# A helical minibinder against a Bacteroidales SufE family protein

A tyrosine stands between two kinds of surface on this SufE family protein from Bacteroidales. To one side lies a polar rim of serine, histidine and acidic residues, and to the other runs a helical face of leucine, methionine and alanine. With its aromatic ring and hydroxyl group, the tyrosine shares the chemistry of both.

Target sequence: MSLIDEREAEIIEEFSFSDDWLDIYQLIIDKGNDGAGIDARYKDDSHLIEGCQSKVWVNAEMVDGKVYYQGESNTEIVNGIVSILVYILSGNEPQDILDAKLTFIDKIGLQEHLTPTRSNGMLAMIKQMRLYAMAFAAQQQK

Starting binder sequence: GEEEEELELLLLLLSKGAKKVLKQVIEQMKRRGLDDPEAVRRVKKRFIKEFYKYLKDDPELFNFLQ

Here is the predicted structure of the unmutated complex.
């Protein structure tokens, strides 16, 4: 069981204690508030995600063969979403990130309850994070 | 050469997000002293190959670019 699988399972379990979307919504916001965010030096155009209506910045670095993300948004829900993605994906090899299925998205109700704009923003965040993993994998290939 | 001209054309066709990523990864290579020209060229070539393979395998992204 990979670290990604373990962290997804933790998120799914944590979000399972309520059927009320308002409680789920607040927990998402709390994840963002508890997240480390992104270093202010990366809050520029080069780290801004394309395709999000909210401002979302993402940075990624590879250390000892593992990718570590930072992410932050100027809106509470999107900040929560990027913070959860950072938690699940950071500290993993590039190929494991590329293979991740991100099953938590459906299981905690994001697919059902996010507006189309927020859903498209989440997809854009995932695609950008996967692009970083592709580039780091390209760097590692012999 | 012809292969080098094709590589440069494919780099120009990358999405804005992919260009941002590639630029940042190359800058990280520079900071670590891993940026000899051949290493940078290999990363560019491999990234482009994976990006267009990924694009073909992701119908949602493919439709977005239509």
């Amino acid at each position: 069981m990979s670290l990604i699988d373990e962290r997804e399972a933790e998120i799914i379990e944590e979000f399972s204690f309520s059927d009320d979307w308002l409680d789920i919504y607040q927990l998402i916001i709390d994840k963002g508030n508890d997240g480390a965010g992104i270093d202010a030096r990366y809050k520029d155009d080069s780290h801004l995600i394309e395709g999000c209506q909210s401002k979302v910045w993402v940075n990624a670095e590879m250390v000892d063969g593992k990718v570590y993300y930072q992410g932050e948004s100027n809106t509470e829900i999107v900040n929560g979403i990027v913070s959860i993605l950072v938690y699940i994906l950071s500290g993993n090899e590039p190929q494991d990130i590329l293979d991740a299925k991100l099953t938590f998205i459906d299981k905690i109700g994001l697919q059902e309850h996010l507006t189309p704009t927020r859903s498209n923003g989440m997809l854009a965040m995932i695609k950008q994070m996967r692009l970083y993993a592709m580039a780091f994998a390209a760097q590692q290939q012999k | 050469g012809e292969e080098e001209e094709e590589l440069e054309l494919l780099l120009l066709l990358l999405s804005k997000g992919a260009k941002k990523v590639l630029k940042q990864v190359i800058e990280q290579m520079k900071r670590r002293g891993l940026d000899d020209p051949e290493a940078v060229r290999r990363v560019k070539k491999r990234f482009i190959k994976e990006f267009y393979k990924y694009l073909k395998d992701d119908p949602e992204l493919f439709n977005f670019l239509q």

All structures and binding outcomes described here were predicted by computation, and none was measured in an experiment.

In the 66-residue starting design, helix 2 crossed that tyrosine, target Y132. Binder K16, K20 and Q24 addressed the polar rim, while binder A18, V21 and V25 lay along the target helix from Q128 to F136. From helix 3, binder F47, F51 and Y54 covered the patch around target L131 and M134. This design was the first lead, and each variant was built from the current lead and compared with it.

## 1. G17P, Q24M, V25D and F47V

The prediction for G17P, Q24M, V25D and F47V was that binding deteriorated sharply. The variant could not be placed reliably, so its contacts were unknown. In the lead, the binder's G17 backbone hydrogen-bonded to target Q128, and binder V25 rested against target A135 and F136. Proline may have distorted the helix, and aspartate would bring charge to a nonpolar patch, but neither effect was isolated.

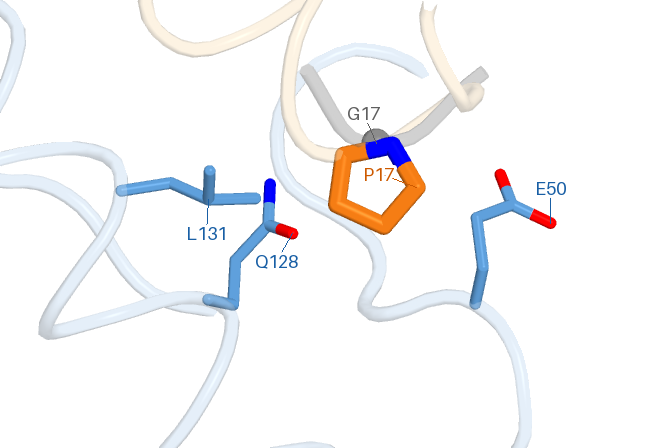
G17P overlaid on the earlier pose, with the old residue in gray, the new in orange, and target E50, Q128 and L131 in blue. Only one of the repeated predictions is pictured each time, with dashes for its possible hydrogen bonds; the text follows the consensus of the predictions, so the two can differ.

## 2. V21M, R32Y, Y54R and L61F

With V21M, R32Y, Y54R and L61F, predicted engagement with the target faded greatly, and no dependable pose emerged. Binder V21 had nestled among target Q128, L131 and Y132, where a longer methionine might not fit. Binder Y54 had leaned on target R130 and M134, so arginine there may have faced a like charge.

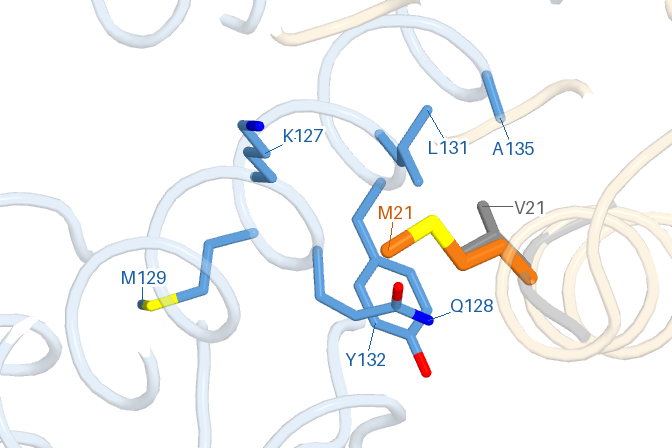
V21M overlaid on the earlier pose, among target Q128, L131, Y132 and A135.

## 3. V21Q, Q24K, R32T and R46K

When V21Q, Q24K, R32T and R46K were put into the binder, predicted affinity fell steeply. Only the old contacts offered clues, because the new placement was uncertain. Binder Q24 had hydrogen-bonded to target H47, Y132 and the S46 backbone. An amide both donates and accepts hydrogen bonds, whereas lysine only donates and may have suited this network poorly. V21Q also introduced a longer, polar group near target L131.

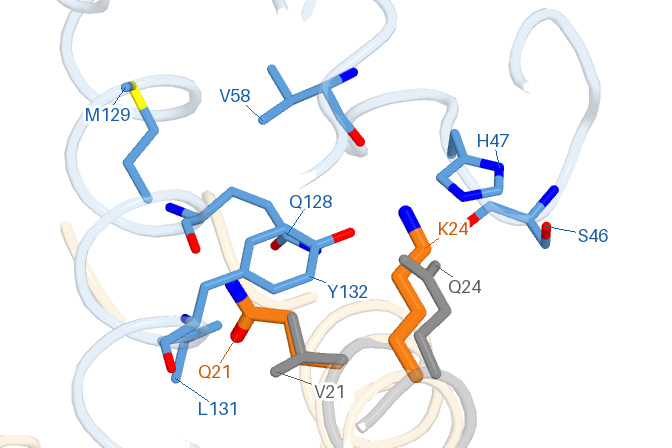
Q24K and V21Q overlaid on the earlier pose, near target S46, H47, Q128, L131 and Y132.

## 4. L61F

For L61F alone, the computed result was that binding held steady. The binder's leucine had rested on target K127, while phenylalanine only grazed target R130. This peripheral contact appeared dispensable, making L61F an unlikely sole cause of the loss in variant 2. The substitution was not retained.

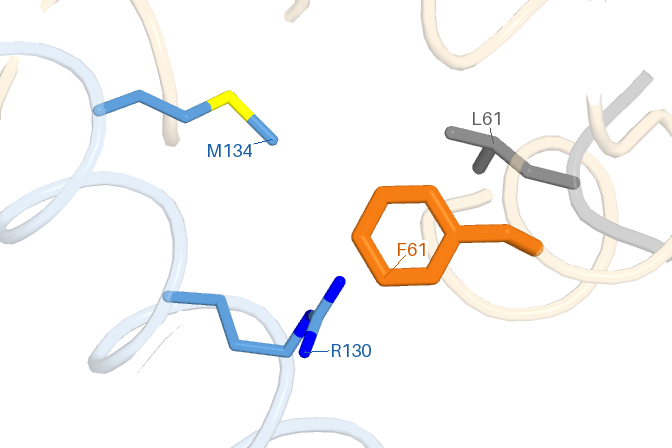
L61F near target R130 and M134, with the old binder overlaid on the new pose.

## 5. G17Q, Q24Y, F47I and Y54T

The variant carrying G17Q, Q24Y, F47I and Y54T was predicted to engage the target far more weakly. Each new residue nevertheless found partners. Binder Q17 hydrogen-bonded to target Q128, binder I47 touched target A135 and A138, and binder T54 kept target M134 but not R130.

Binder Y24 still lay against target H47 and Y132, but exchanged the glutamine's hydrogen bonds for a bond to target N59. One turn along, binder Q28 lost its hold on target A60, E61 and F136. The bulkier residues may have unseated helix 2 at a cost that their new contacts could not repay.

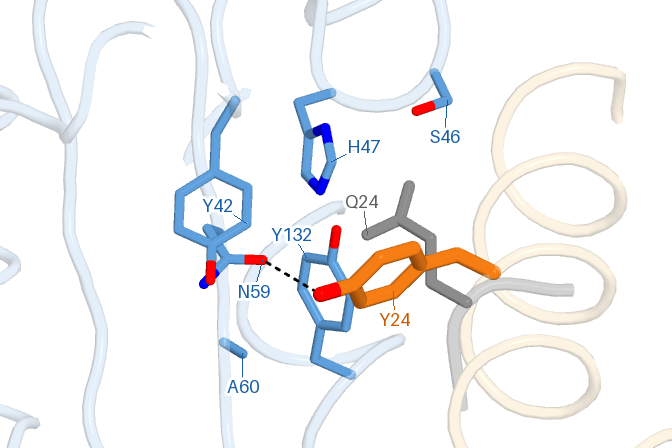
Q24Y with target S46, H47, N59 and Y132.

## 6. E60Q

Putting E60Q into the binder left predicted affinity about the same. Glutamate had touched target L123, and glutamine made no lasting contact. A charged side chain brushing a leucine probably offered little to lose. The starting design remained the current lead.

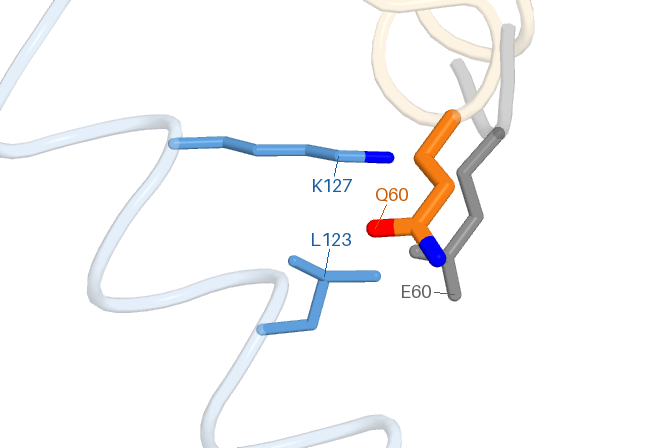
E60Q with target L123 and K127.

## 7. G17L, Q28A, Y54K and E60Y

The outcome for G17L, Q28A, Y54K and E60Y was a large deterioration in predicted binding, with no trustworthy pose. Alanine could not reproduce the hydrogen bond from binder Q28 to the target A60 backbone. Leucine added bulk where binder G17 had approached target Q128, and Y54K introduced positive charge near target R130. Any of these could have contributed.

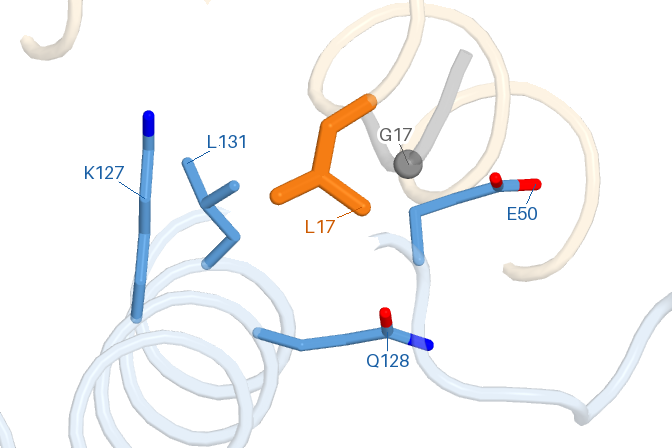
G17L with target E50, K127, Q128 and L131.

## 8. K16N, K20E, Q24N and F51L

With K16N, K20E, Q24N and F51L, modelled engagement remained steady. The binder's lysines gave up their salt bridges to target E50, although binder N16 hydrogen-bonded to it instead and binder E20 still touched target S46. Binder L51 met target M134, where phenylalanine had met L131.

Binder N24 preserved the hydrogen bonds to target S46, H47 and Y132, and binder V25 gained contact with that tyrosine. Either the salt bridges were worth little, as is common for exposed ones, or the other changes offset their loss. The variant was set aside.

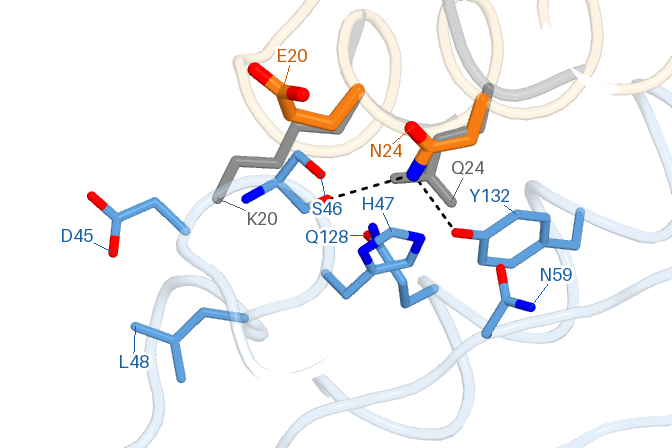
Q24N and K20E with target D45, S46, H47, L48 and Y132.

## 9. F47V

When F47V was introduced alone, predicted affinity held. The binder's phenylalanine had covered target L131, M134 and A135, whereas valine reached A135 and A138. Binder F51 gained contact with target A135 and binder E50 with target A138, while binder Q28, M29 and V43 lost some packing. Neighbors apparently compensated for the missing ring, so F47V by itself did not account for variant 1. The lead was unchanged.

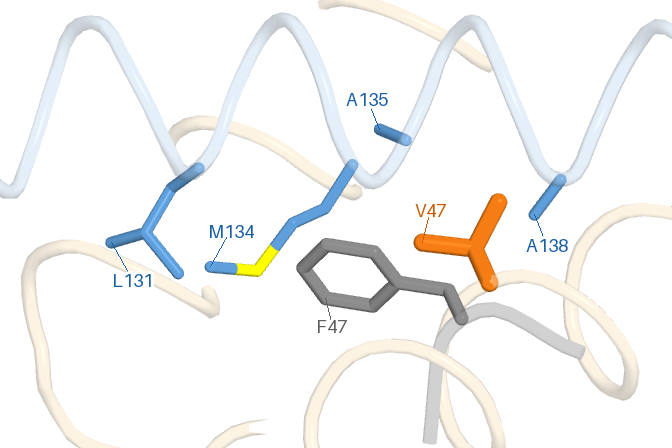
F47V with target L131, M134, A135 and A138.

## 10. K20I, Q24I, R32N and R46H

The K20I, Q24I, R32N and R46H variant was expected to engage the target about as well as the current lead, and was not adopted. Hydrogen bonds from binder positions 17, 20, 24 and 46 disappeared, but much of the packing survived. Binder I24 lay against target S46, H47 and Y132, and binder H46 against target A138 and Q141. Because polar groups must shed water before pairing, a well-fitted nonpolar contact may have been an even exchange.

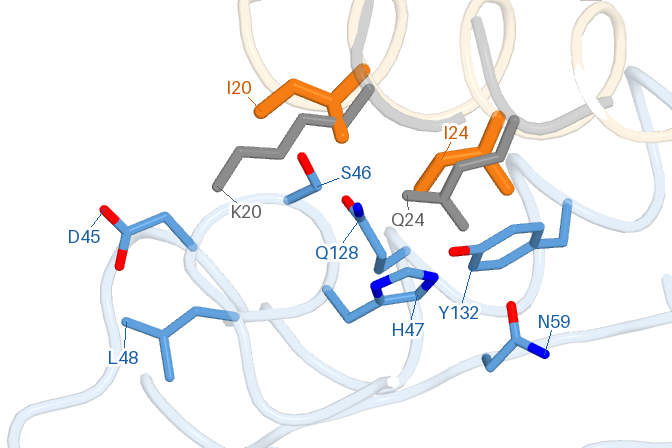
Q24I and K20I with target D45, S46, H47, L48 and Y132.

## 11. K20Q

For K20Q, the prediction was essentially unchanged binding. Glutamine kept the hydrogen bond to the target D45 backbone, but lost the bond to target L48 and the salt bridge with target E50. Together with variants 8 and 10, this suggested that binder position 20 did not need a positive charge. The current lead kept its lysine.

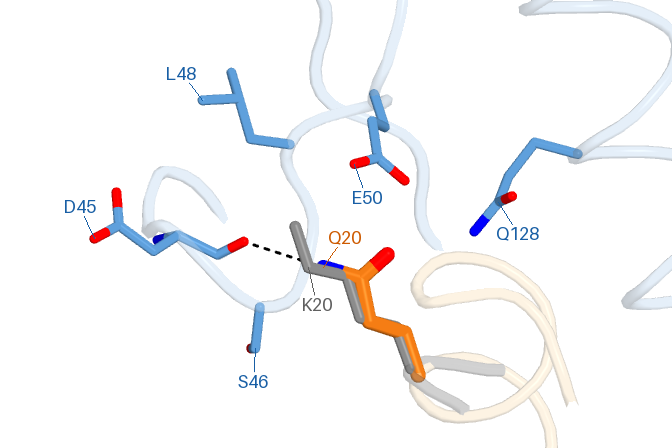
K20Q with target D45, S46, L48 and E50.

## 12. Q24V, Q28F, Y54K and L61I

With Q24V, Q28F, Y54K and L61I, computed engagement faded severely, and the binder's position could not be established. The replacements for binder Q24 and Q28 could form no side-chain hydrogen bonds. Since isoleucine had been tolerated at position 24, the likelier causes were a bulky ring beside target A60 and E61, or a lysine near target R130 and M134.

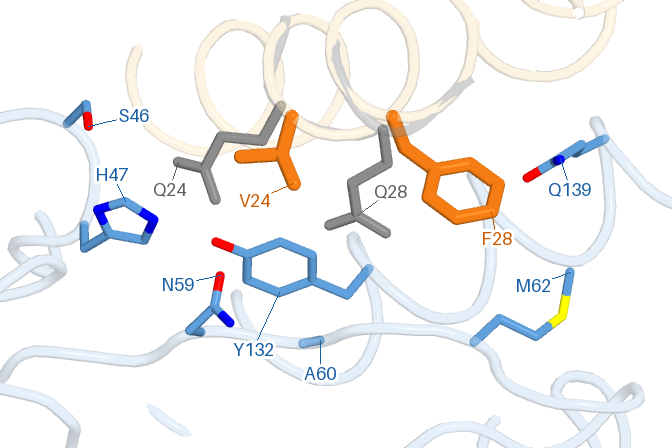
Q28F and Q24V overlaid on the earlier pose, near target S46, H47, A60, M62 and Y132.

## 13. R46N

When R46N was put into the binder, predicted affinity rose. Arginine had hydrogen-bonded to the backbone of target A138, Q141 and K142, at the end of the chain. Asparagine kept the bonds and packing with A138 and Q141. Nearby, binder R42 settled against target K142 and binder E50 hydrogen-bonded to target Q141, although binder V43 left target A138.

The short, neutral amide may have let helix 3 fit the target's tail better while retaining the backbone bonds that histidine had lacked. This variant became the current lead.

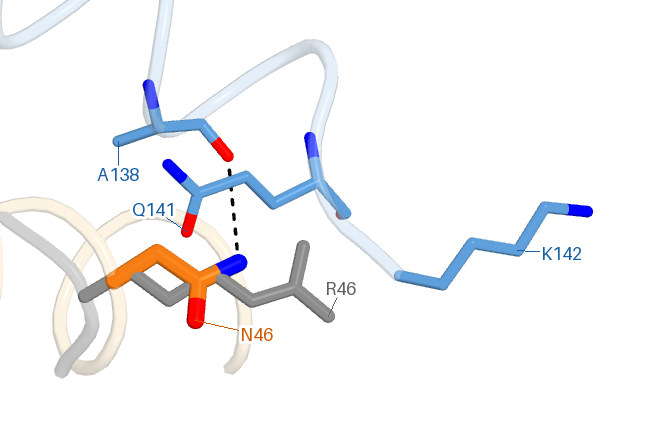
R46N with target A138, Q141 and K142.

## 14. L65P

The computed result for L65P, added to the R46N lead, was that binding held steady. Neither residue made a persistent contact, although binder F62 now touched target M134. So near the binder's end, proline probably had little helix to disrupt. It was not carried forward.

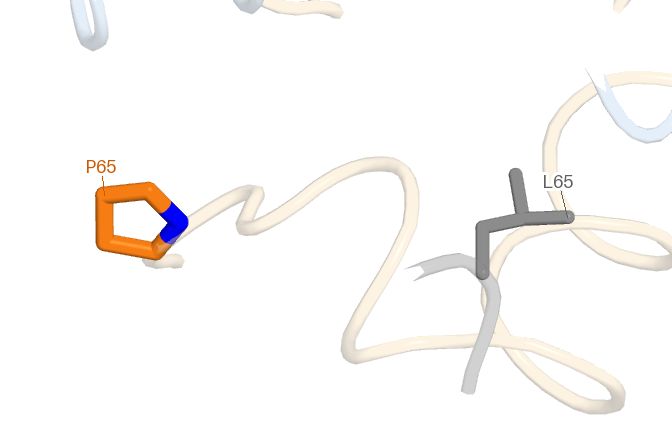
L65P with the old binder overlaid on the new pose and no target residue near enough to draw.

## 15. V21A, D58E, F64M and L65A

The V21A, D58E, F64M and L65A variant showed little change in predicted engagement and did not replace the lead. Binder positions 58, 64 and 65 had no stable partners before or after. Binder A21 kept target L131 and Y132 but lost Q128, while binder V25 gained target Q139. Position 21 seemed to accept shortening more readily than the lengthening in variants 2 and 3, though none of these substitutions was tested alone.

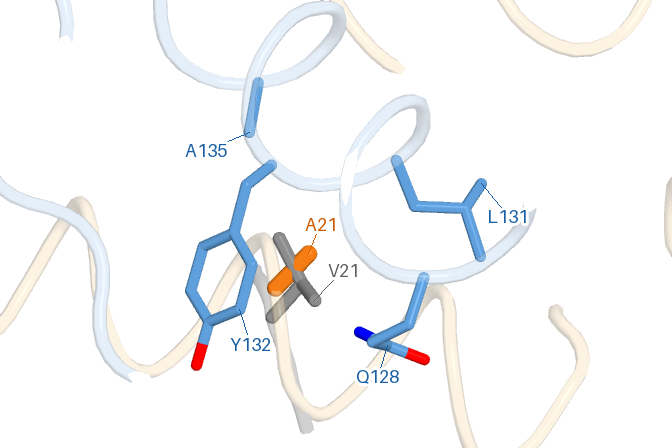
V21A with target Q128, L131, Y132 and A135.

## 16. E2A, Q24N, F62Y and N63G

Introducing E2A, Q24N, F62Y and N63G raised predicted affinity. Of these binder positions, only 24 consistently touched the target. In the R46N lead, its glutamine hydrogen-bonded to target S46 and H47 but no longer to Y132. Asparagine kept those bonds and restored the link to the tyrosine. Binder V25 also gained contact with target Y132, and binder K20 and R32 formed salt bridges with target D45 and E61, respectively.

The shorter amide plausibly seated helix 2 more closely. However, Q24N had brought no net gain among different companions in variant 8, so the credit could not be assigned to it alone. All four substitutions joined R46N in the current lead.

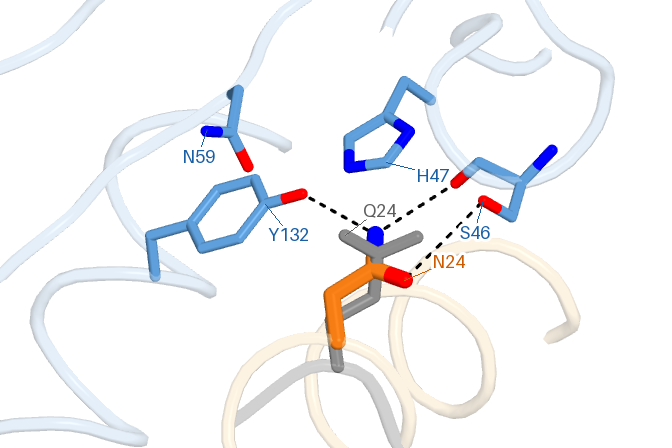
Q24N with target S46, H47, N59 and Y132.

## 17. G17V, N24Y, V43Q and E50K

For G17V, N24Y, V43Q and E50K, predicted binding deteriorated greatly, leaving no credible pose. Binder E50 had lain against target M134 and hydrogen-bonded to target Q141, an arrangement that charge reversal could upset, and binder V43 had touched target Q139. As in variant 5, added bulk at binder positions 17 and 24 may have crowded helix 2. The substitutions were discarded.

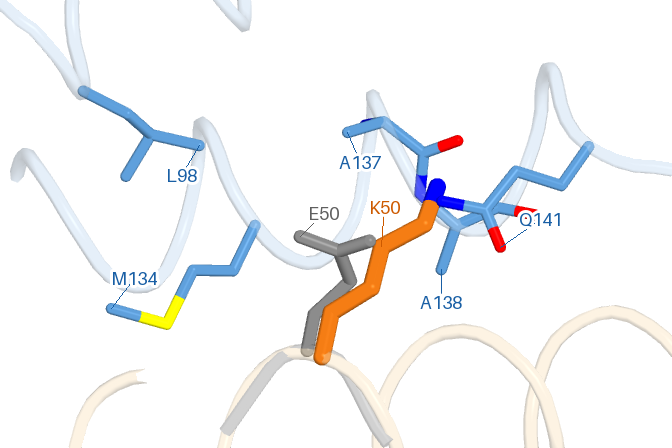
Binder E50K overlaid on the earlier pose, near target L98, M134, A138 and Q141.

## What the target wants from a binder

The best design was variant 16, which carried E2A, Q24N, R46N, F62Y and N63G. It had a confidently modelled interface and was predicted to bind far better than the starting design.

Final binder sequence: GAEEEELELLLLLLSKGAKKVLKNVIEQMKRRGLDDPEAVRRVKKNFIKEFYKYLKDDPELYGFLQ

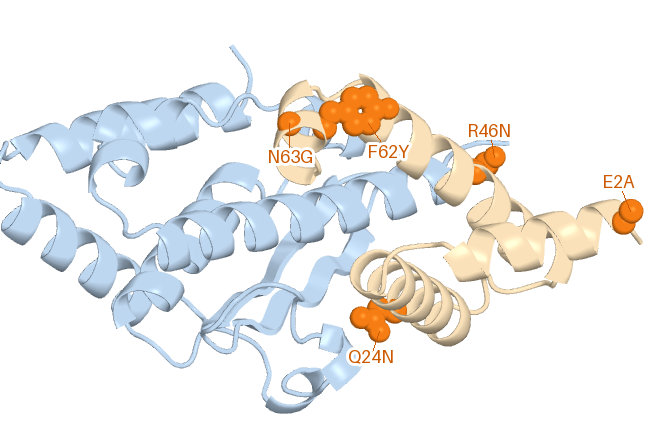
The whole final complex, with the target in pale blue, the binder in pale orange and the side chains that differ from the start as orange spheres.

On binder helix 2, the predictions favored compact residues: glycine at 17 beside target Q128, and small nonpolar side chains at 21 and 25 against target L131, Y132 and A135. The best design paired binder N24 with target S46, H47 and Y132, and binder Q28 with the target A60 backbone. On helix 3, asparagine at 46 was the only individually demonstrated gain in predicted binding. Nonpolar residues at binder 47 and 51, with tyrosine at 54, covered the patch around target M134. Binder positions 20, 47, 60, 61 and 65 each tolerated a single substitution.

The predictions disfavored every variant that replaced binder G17, Q28 or Y54, lengthened V21, put aspartate at 25, or put tyrosine, lysine, methionine or valine at 24. Those changes always came in groups, so their separate costs remained uncertain. Overall, the predictions favored a close fit and short amides over added bulk or charge at the center of the interface.